# A nanobody against GTP cyclohydrolase 1

Target, GTP cyclohydrolase 1 from Actinomycetota: MTSTATLHAVEDDPVDRARAMSAVADLLIALGYDVADEHLADTPRRVVDALIDMTTSHPFVMTTFPNDERYDQPVVVRGIRFTSLCEHHLLPFRGEVDVAYLPGTRLVGLSKLARVVERHARRLQVQERMTVQIADDLEEALDPRGVAVVVRAEHLCMSIRGVRTPGAETRTAAVRGAFQNDPELRFALRTETSGRMP

Starting binder, a nanobody: QVQLVESGGGLVQAGGSLRLSCAASGYTFSNYSMGWFRQAPGKEREGVAAMDDLSRYRLYADSVKGRFTISRDKGKNTVYLQMDSLKPEDTATYYCAASRLLGDSSNFKHWGQGTQVTVSS

Predicted structure:
Amino acid sequence: MTSTATLHAVEDDPVDRARAMSAVADLLIALGYDVADEHLADTPRRVVDALIDMTTSHPFVMTTFPNDERYDQPVVVRGIRFTSLCEHHLLPFRGEVDVAYLPGTRLVGLSKLARVVERHARRLQVQERMTVQIADDLEEALDPRGVAVVVRAEHLCMSIRGVRTPGAETRTAAVRGAFQNDPELRFALRTETSGRMP
Amino acid sequence: QVQLVESGGGLVQAGGSLRLSCAASGYTFSNYSMGWFRQAPGKEREGVAAMDDLSRYRLYADSVKGRFTISRDKGKNTVYLQMDSLKPEDTATYYCAASRLLGDSSNFKHWGQGTQVTVSS
Repeated sequence: MTSTATLHAVEDDPVDRARAMSAVADLLIALGYDVADEHLADTPRRVVDALIDMTTSHPFVMTTFPNDERYDQPVVVRGIRFTSLCEHHLLPFRGEVDVAYLPGTRLVGLSKLARVVERHARRLQVQERMTVQIADDLEEALDPRGVAVVVRAEHLCMSIRGVRTPGAETRTAAVRGAFQNDPELRFALRTETSGRMP
Repeated sequence: QVQLVESGGGLVQAGGSLRLSCAASGYTFSNYSMGWFRQAPGKEREGVAAMDDLSRYRLYADSVKGRFTISRDKGKNTVYLQMDSLKPEDTATYYCAASRLLGDSSNFKHWGQGTQVTVSS
């Protein structure tokens, strides 16, 4: 079977930057700002650049290796930092993801787990959906005996508008396969004796 | 289950064009990257084109770059391969495939049955 590793990227679906910049300028005008002001003249471009950056991830090859030595303990990576953009308000949410899998026939490099997180974080998102999508990717790619994903994040829409609860943390989890039925496997996800579990 | 059905193959003269379609049966393509592969008799299956689930990244084999274009219509759950300036060496069975992640063929878990493209000189 031939891999996609011999394929070379061509960005064929470009963002319409001129249209996006015009829309931001129109938004500022509608909000009562003078976009000809020297301090605001570059703001539409800067906003568009930031939004593109927050909603872009590069494709990667999800290389896996045979589990020939039959490693049978959980592989756990904690504290994968992320920033995402809440699709409801276009305000950021950010935090950390803990990822664990119990190997079946395949193992994967640590950097690829972080890349899966980045893939789903760098989009318009809802935290619950992002959590499930990471788990789904890992299940399909690794065919593991189990997967667990925990996301902890602060949402700016809660800290600076609406409820205004600075420092509040939202936690979501997706627990699959062996992690559903084995409390000892779930303990591997804990960062200390806090008792917070999915 | 994701089921993929290719169509649009056929016989065409060199220099001609064809558009292949791949329709999903009973499922949406959300969160799936899509790829086109081809296999000529006596050769290994090779990747031709792929695109990610957000349609932000498109990848092509060097042999088809500039001649083939991958695209999708999420409303119809269909991915396309526009093949222009066809050459006899493009003759092969073309397969549509889906994966949650781009990668080697082991990552593509869902495959269509294939459609024949024959390019005569």

The site spans the target's N-terminal stretch, a loop from Thr56 to Thr64, and helices bearing basic Arg119 and acidic Asp137 and Glu140. All structures and binding effects here, however plausible, are computed and not measured.

Numbering is sequential along each chain, without an antibody scheme. Mutations are always in the binder, and each design builds on the reference, the best design so far.

## CDR2 and CDR3 across the site

The first design changes arginine 56 to glutamine, arginine 100 to isoleucine and asparagine 107 to lysine. Arg56 hydrogen-bonds to the target's Thr55 backbone, Arg100 forms a salt bridge with its Asp137, and Asn107 makes little contact. There is reason to expect much weaker binding. No reliable pose emerges, so the cause is unclear.

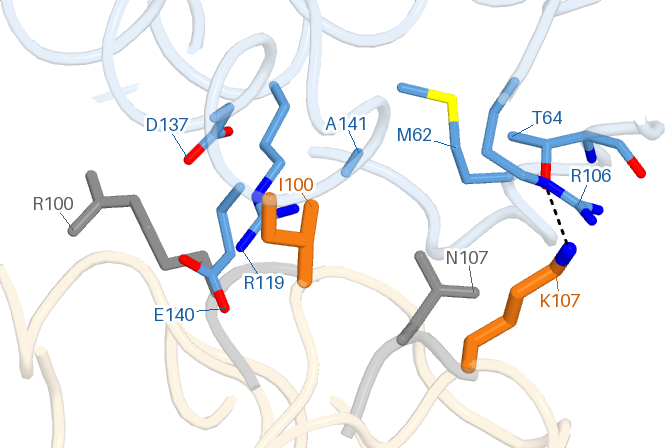
Arginine 100 to isoleucine and asparagine 107 to lysine near target Asp137 and Glu140, with old side chains gray, new ones orange and target residues blue. Each close-up shows one of several predicted models, with close polar atoms joined by dashes; the description keeps to bonds found in a majority of the models.

Next come leucine 59 to isoleucine and arginine 100 to asparagine, in CDR2 and CDR3. Leu59 rests on target Leu7 and His8, and Arg100 on Asp136, Asp137 and Glu140. The predicted consequence is greatly weakened binding. The pose is again uncertain, and removing a positive charge from this acidic patch is a plausible cause.

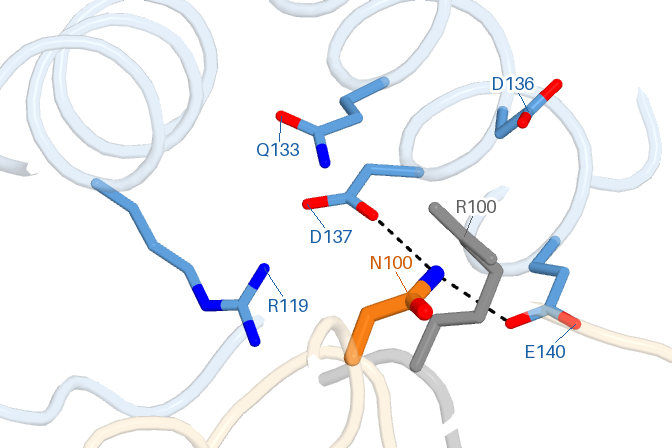
Arginine 100 to asparagine near target Asp136, Asp137 and Glu140.

Serine 105 to methionine and asparagine 107 to serine replace CDR3 residues that only graze the target, at its N terminus and around Met62 respectively. The binder is expected to bind about as tightly. Met105 gains packing and a backbone hydrogen bond with target Thr2, while Ser107 has no lasting contact. Both positions seem tolerant.

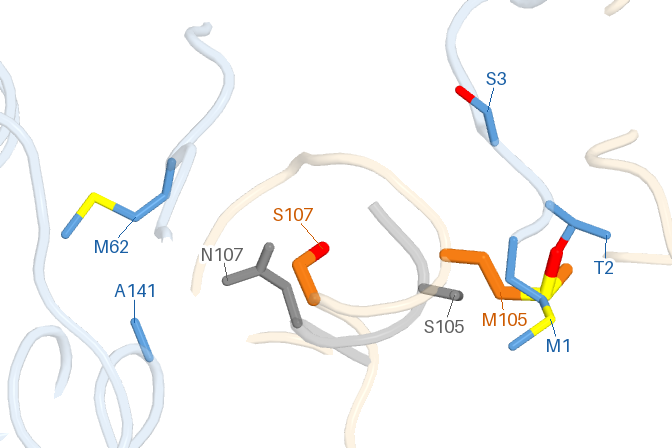
Serine 105 to methionine and asparagine 107 to serine, with target Thr2 and Met62.

Arginine 58 to tyrosine and leucine 102 to methionine alter residues that pair backbone to backbone with target Val10 and Met62 respectively. Predicted binding comes out about equal to the reference. Tyr58 now lies against target Asp12 and Met102 against Pro59, perhaps offsetting the lost hydrogen bonds. The reference stays.

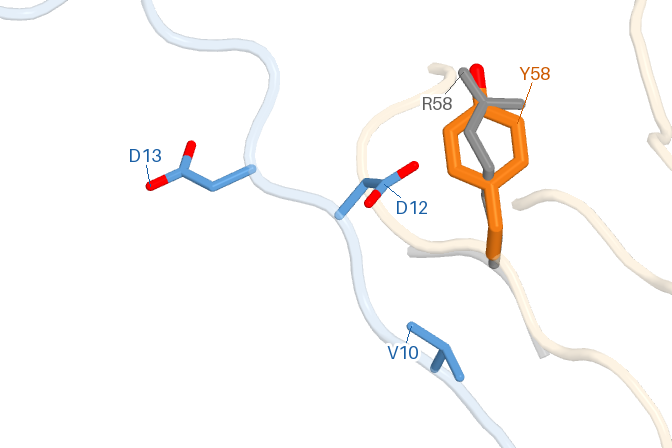
Arginine 58 to tyrosine near target Val10 and Asp12.

Tyrosine 57 to asparagine removes a ring lying on target Ser57, His58 and Pro59, and arginine 100 to glutamate reverses the charge facing Asp137. If these go ahead, the reference is predicted to be much the better binder. The model settles on no dependable pose. Repulsion from the acidic helix is likely, though the lost ring may also matter.

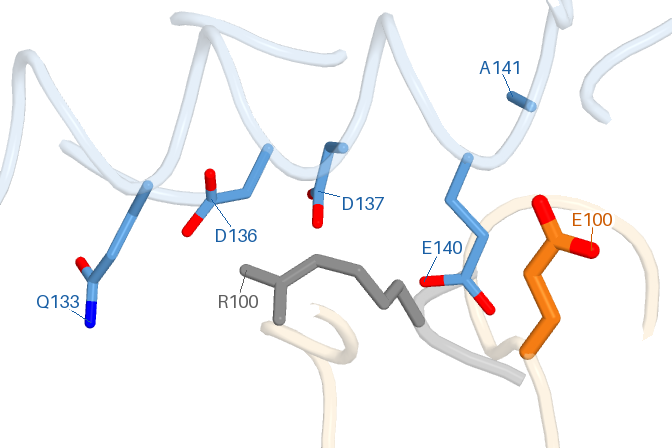
Arginine 100 to glutamate near target Asp136, Asp137 and Glu140.

## CDR3 and the helical face

Asparagine 31 to phenylalanine, in CDR1, accompanies glycine 103 to alanine and serine 105 to arginine. Asn31 hydrogen-bonds to target Arg119 and Gln133, Gly103 pairs with the Thr4 backbone, and Ser105 brushes the N terminus. There is reason to expect weaker binding. Phe31 packs against target Arg129 and Gln133, Ala103 meets Val61, and Arg105 bonds to Thr4. The ring may be a poor exchange for Asn31's polar contacts, but its effect is not isolated.

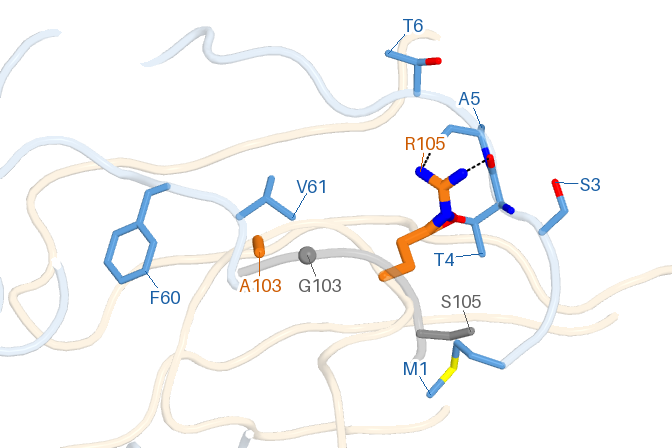
Serine 105 to arginine and glycine 103 to alanine near target Thr4 and Val61, with the old binder laid onto the new pose.

Glycine 103 to tyrosine and serine 105 to asparagine revisit the same two residues beside the target's N terminus. The predicted consequence is preserved binding. Tyr103 reaches target Pro59, Asn105 makes no stable contact, and binder Leu101 loses packing on Phe60 and Asp137. Gains and losses may cancel, and the reference stays.

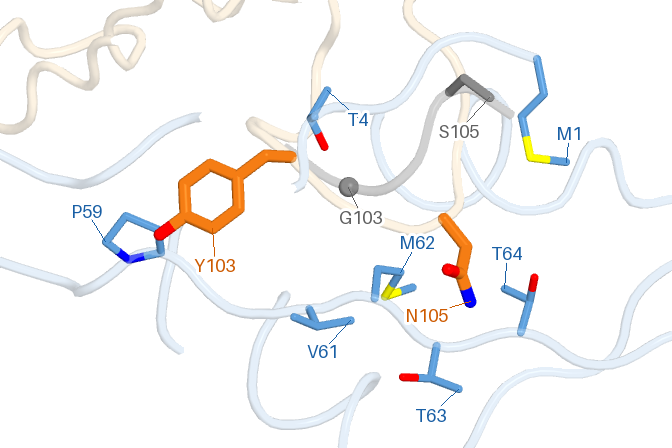
Glycine 103 to tyrosine and serine 105 to asparagine, with target Thr4 and Pro59.

Leucine 54 to tyrosine changes a CDR2 residue resting on target Arg123, while arginine 100 to lysine keeps the charge facing Asp137. The binder is expected to bind less tightly. Lys100 retains its backbone bonds to target Arg119 and Glu140 but forms no salt bridge with Asp137. Tyr54 spreads over Arg119, His120 and Arg123, and binder Asp53 loses its salt bridges as Asp52 gains one. Lysine may only partly replace arginine's longer, broader charged group.

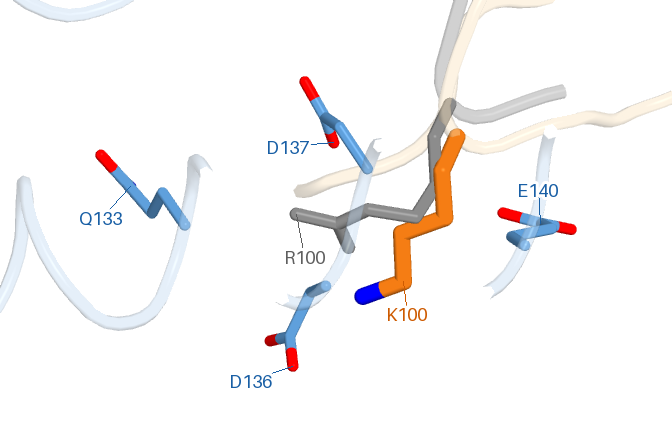
Arginine 100 to lysine near target Asp137 and Glu140.

Serine 99 to tyrosine, arginine 100 to glutamate and asparagine 107 to tyrosine all fall in CDR3. Ser99 and Asn107 skim target Glu140, while Arg100 packs against it. Predicted binding comes out far weaker than for the reference. No convincing pose is found, which again fits repulsion at position 100, although the rings could contribute.

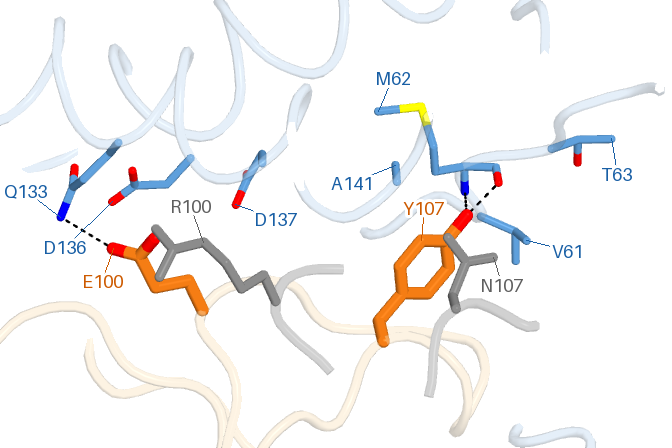
Arginine 100 to glutamate and asparagine 107 to tyrosine, with target Met62 and Asp137.

Arginine 100 to leucine joins aspartate 104 to threonine and serine 105 to arginine. Arg100 pairs with target Asp137, Asp104 lightly touches Ser3 and Val61, and Ser105 the N terminus. With these mutations, the reference is predicted to remain far ahead. The pose is unresolved. Leucine probably suits the acidic patch poorly, and an arginine elsewhere in the loop does not appear to compensate.

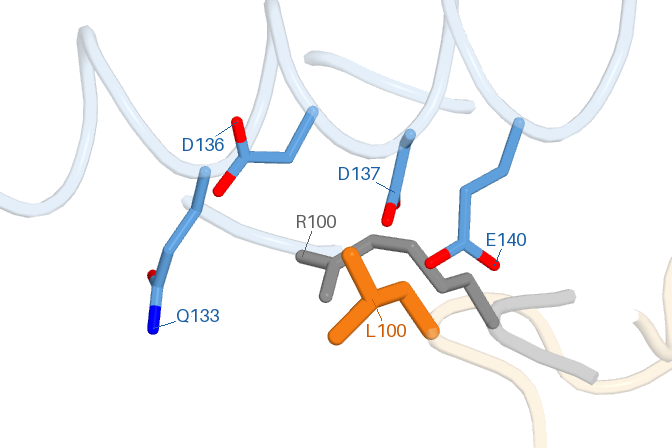
Arginine 100 to leucine near target Asp136, Asp137 and Glu140.

## CDR3 between the target's N terminus and loop

Serine 105 to glycine and serine 106 to glycine remove two small side chains, the first grazing target residues 1 to 3 and the second without a regular partner. There is reason to expect stronger binding, and this design becomes the reference. Gly105 pairs with the target's Thr2 backbone, and binder Tyr32 and Asp62 gain hydrogen bonds to Glu140 and His8. Met105 made the same backbone bond without benefit, so added loop flexibility may be the better explanation.

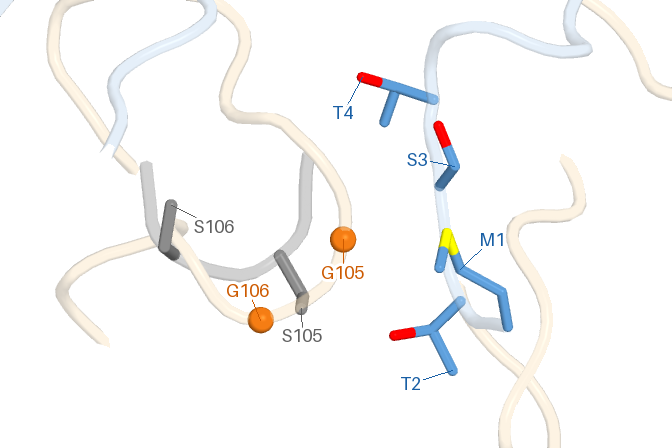
Serine 105 to glycine and serine 106 to glycine beside target Thr2 and Ser3.

Serine 33 to leucine, in CDR1, comes with leucine 102 to isoleucine and aspartate 104 to serine. Ser33 brushes target Arg119, Leu102 pairs with the Met62 backbone, and Asp104 rests on Thr63. The predicted consequence is strengthened binding, making this the reference. Ile102 keeps the backbone bond and adds packing on target Val61, Ser104 bonds to the Thr64 backbone, and Leu33 has no persistent contact. A closer fit along the target's loop may explain the gain.

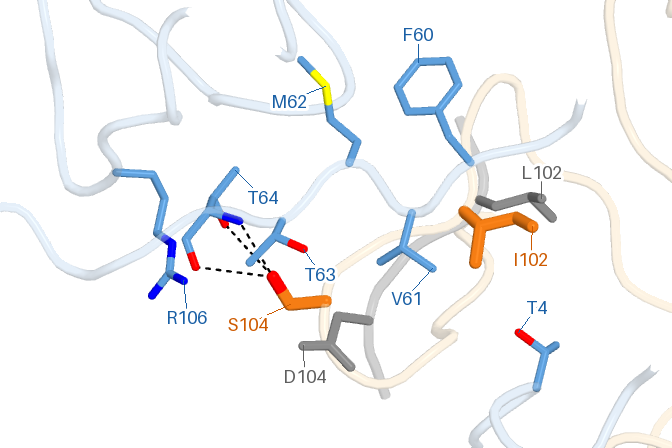
Aspartate 104 to serine and leucine 102 to isoleucine beside target Val61, Met62 and Thr64.

## The CDRs around the target's arginines and loop

Tyrosine 32 to lysine and glycine 103 to threonine replace residues in light contact with the target, Tyr32 at Glu140 and Gly103 at Val61 and Met62. The binder is expected to bind less tightly. Lys32 grazes target Arg119, Thr103 packs on Ala141, and a salt bridge from binder Asp52 to Arg119 replaces that from Asp53 to Arg123. These contacts offer no clear explanation.

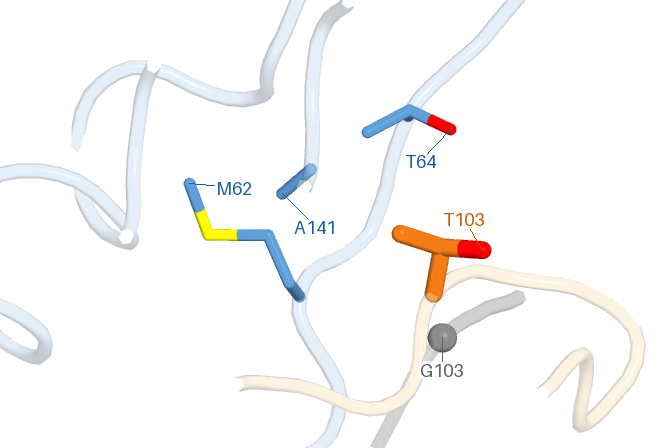
Glycine 103 to threonine, with target Met62, Thr64 and Ala141.

The next design changes aspartate 53 to alanine, glycine 105 to glutamate and histidine 110 to leucine. Asp53 pairs with target Arg123, Gly105 bonds through its backbone to Ser3, and His110 skims Glu140. Predicted binding comes out weaker than for the reference. Ala53 and Leu110 hold no contact, and Glu105 only brushes target Thr2 and Ser3. The lost polar contacts may contribute, although binder Asp52 picks up Arg119.

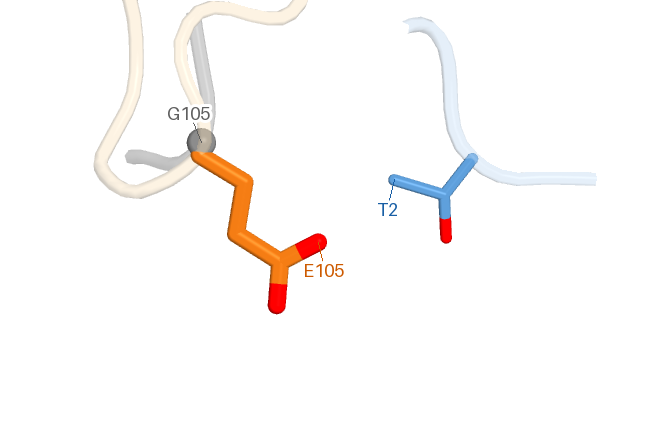
Glycine 105 to glutamate beside target Thr2.

Tyrosine 32 to lysine and glycine 103 to threonine return, now with leucine 33 to serine. Tyr32 and Gly103 touch the target lightly, and Leu33 has no steady partner. If these go ahead, the reference is predicted to be outperformed, so this design replaces it. Lys32 and Ser33 graze target Arg119, Thr103 stays by Val61 and Met62, and binder Asp52 and Leu54 close on Arg119. Only position 33 differs from the earlier Lys32 and Thr103 design, so serine is favored over leucine in this setting, perhaps because it leaves room around Arg119.

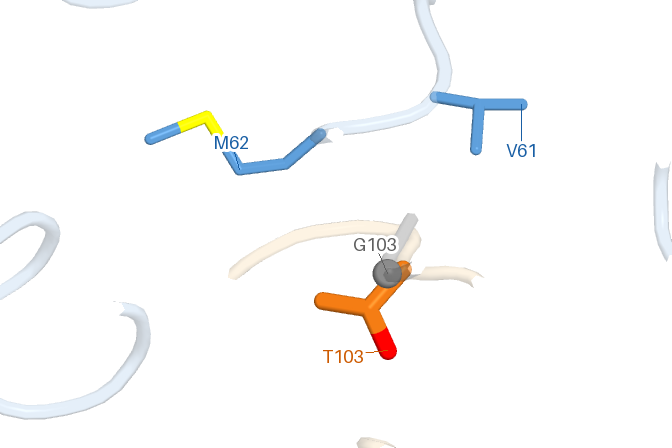
Glycine 103 to threonine beside target Val61 and Met62.

Leucine 54 to arginine is combined with isoleucine 102 to phenylalanine and glycine 106 to phenylalanine. Leu54 packs on target Arg119 and Arg123, Ile102 holds Val61 and Met62, and Gly106 is free. There is reason to expect much weaker binding. Arg54 sits near the like charge of target Arg123, Phe102 leaves the loop for Leu7, and Phe106 meets Thr2 and Ser3. Repulsion and the lost backbone pairing probably both count.

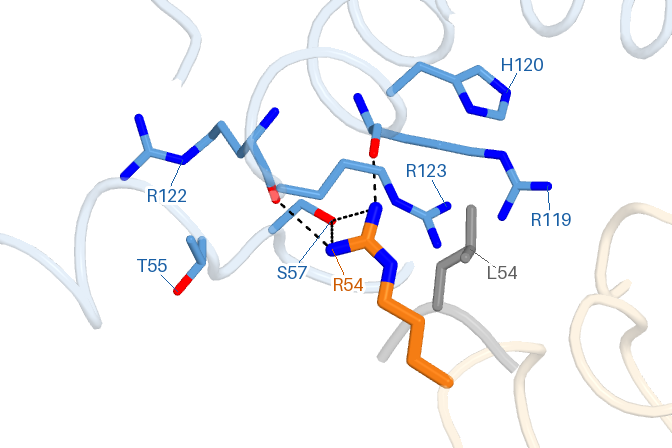
Leucine 54 to arginine near target Arg119, Arg122 and Arg123.

Arginine 58 to isoleucine removes a salt bridge with target Asp12, while threonine 103 to tyrosine and serine 104 to tyrosine enlarge residues skimming Val61 and Met62. The predicted consequence is greatly weakened binding. The pose shifts, Ile58 keeps only its backbone pairing with target Val10, Tyr103 packs on Met62, and binder Asn31 and Asp52 let go of Arg119. Tyr103 was tolerated earlier, so crowding by two adjacent rings or the lost salt bridge may be responsible.

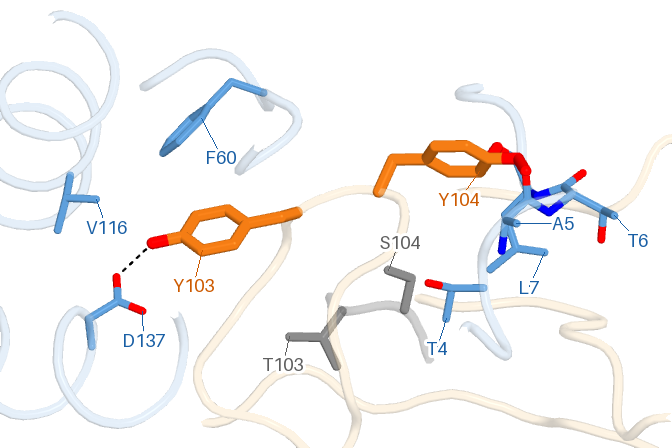
Serine 104 to tyrosine and threonine 103 to tyrosine, with target Thr4, Leu7 and Phe60 and the old binder laid onto the new pose.

## The whole interface

The best design carries Lys32, Ile102, Thr103, Ser104, Gly105 and Gly106, with Ser33 restored. It is predicted to bind far more strongly than the starting nanobody, with a confidently modelled interface.

Final binder: QVQLVESGGGLVQAGGSLRLSCAASGYTFSNKSMGWFRQAPGKEREGVAAMDDLSRYRLYADSVKGRFTISRDKGKNTVYLQMDSLKPEDTATYYCAASRLITSGGNFKHWGQGTQVTVSS

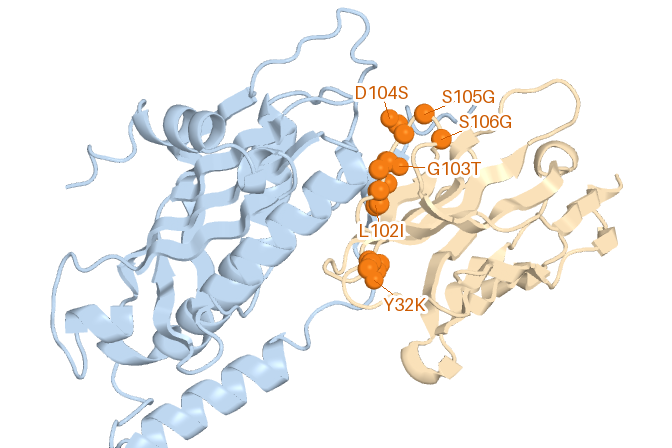
The final complex, with the target pale blue, the binder pale orange and side chains that differ from the start as orange spheres.

The predictions favor arginine at binder position 100, against the target's Asp136, Asp137 and Glu140. Every design replacing it fares worse, lysine least so, although it is never mutated alone. The target's Arg119 and Arg123 suit an acidic partner and nonpolar packing, supplied by binder Asp52 and Leu54. Binder residues 56 to 60 run along the target's His8 to Asp12, with backbone pairing, an aromatic ring at 57 and salt bridges from Arg56 and Arg58.

Against the target's Val61 and Met62, the predictions favor aliphatic side chains at binder positions 101 and 102, followed by small residues from 103 to 106. They argue against a neutral or acidic residue at 100, a positive charge at 54, leucine at 33 alongside Lys32 and Thr103, and several bulky rings in the CDR3 tip.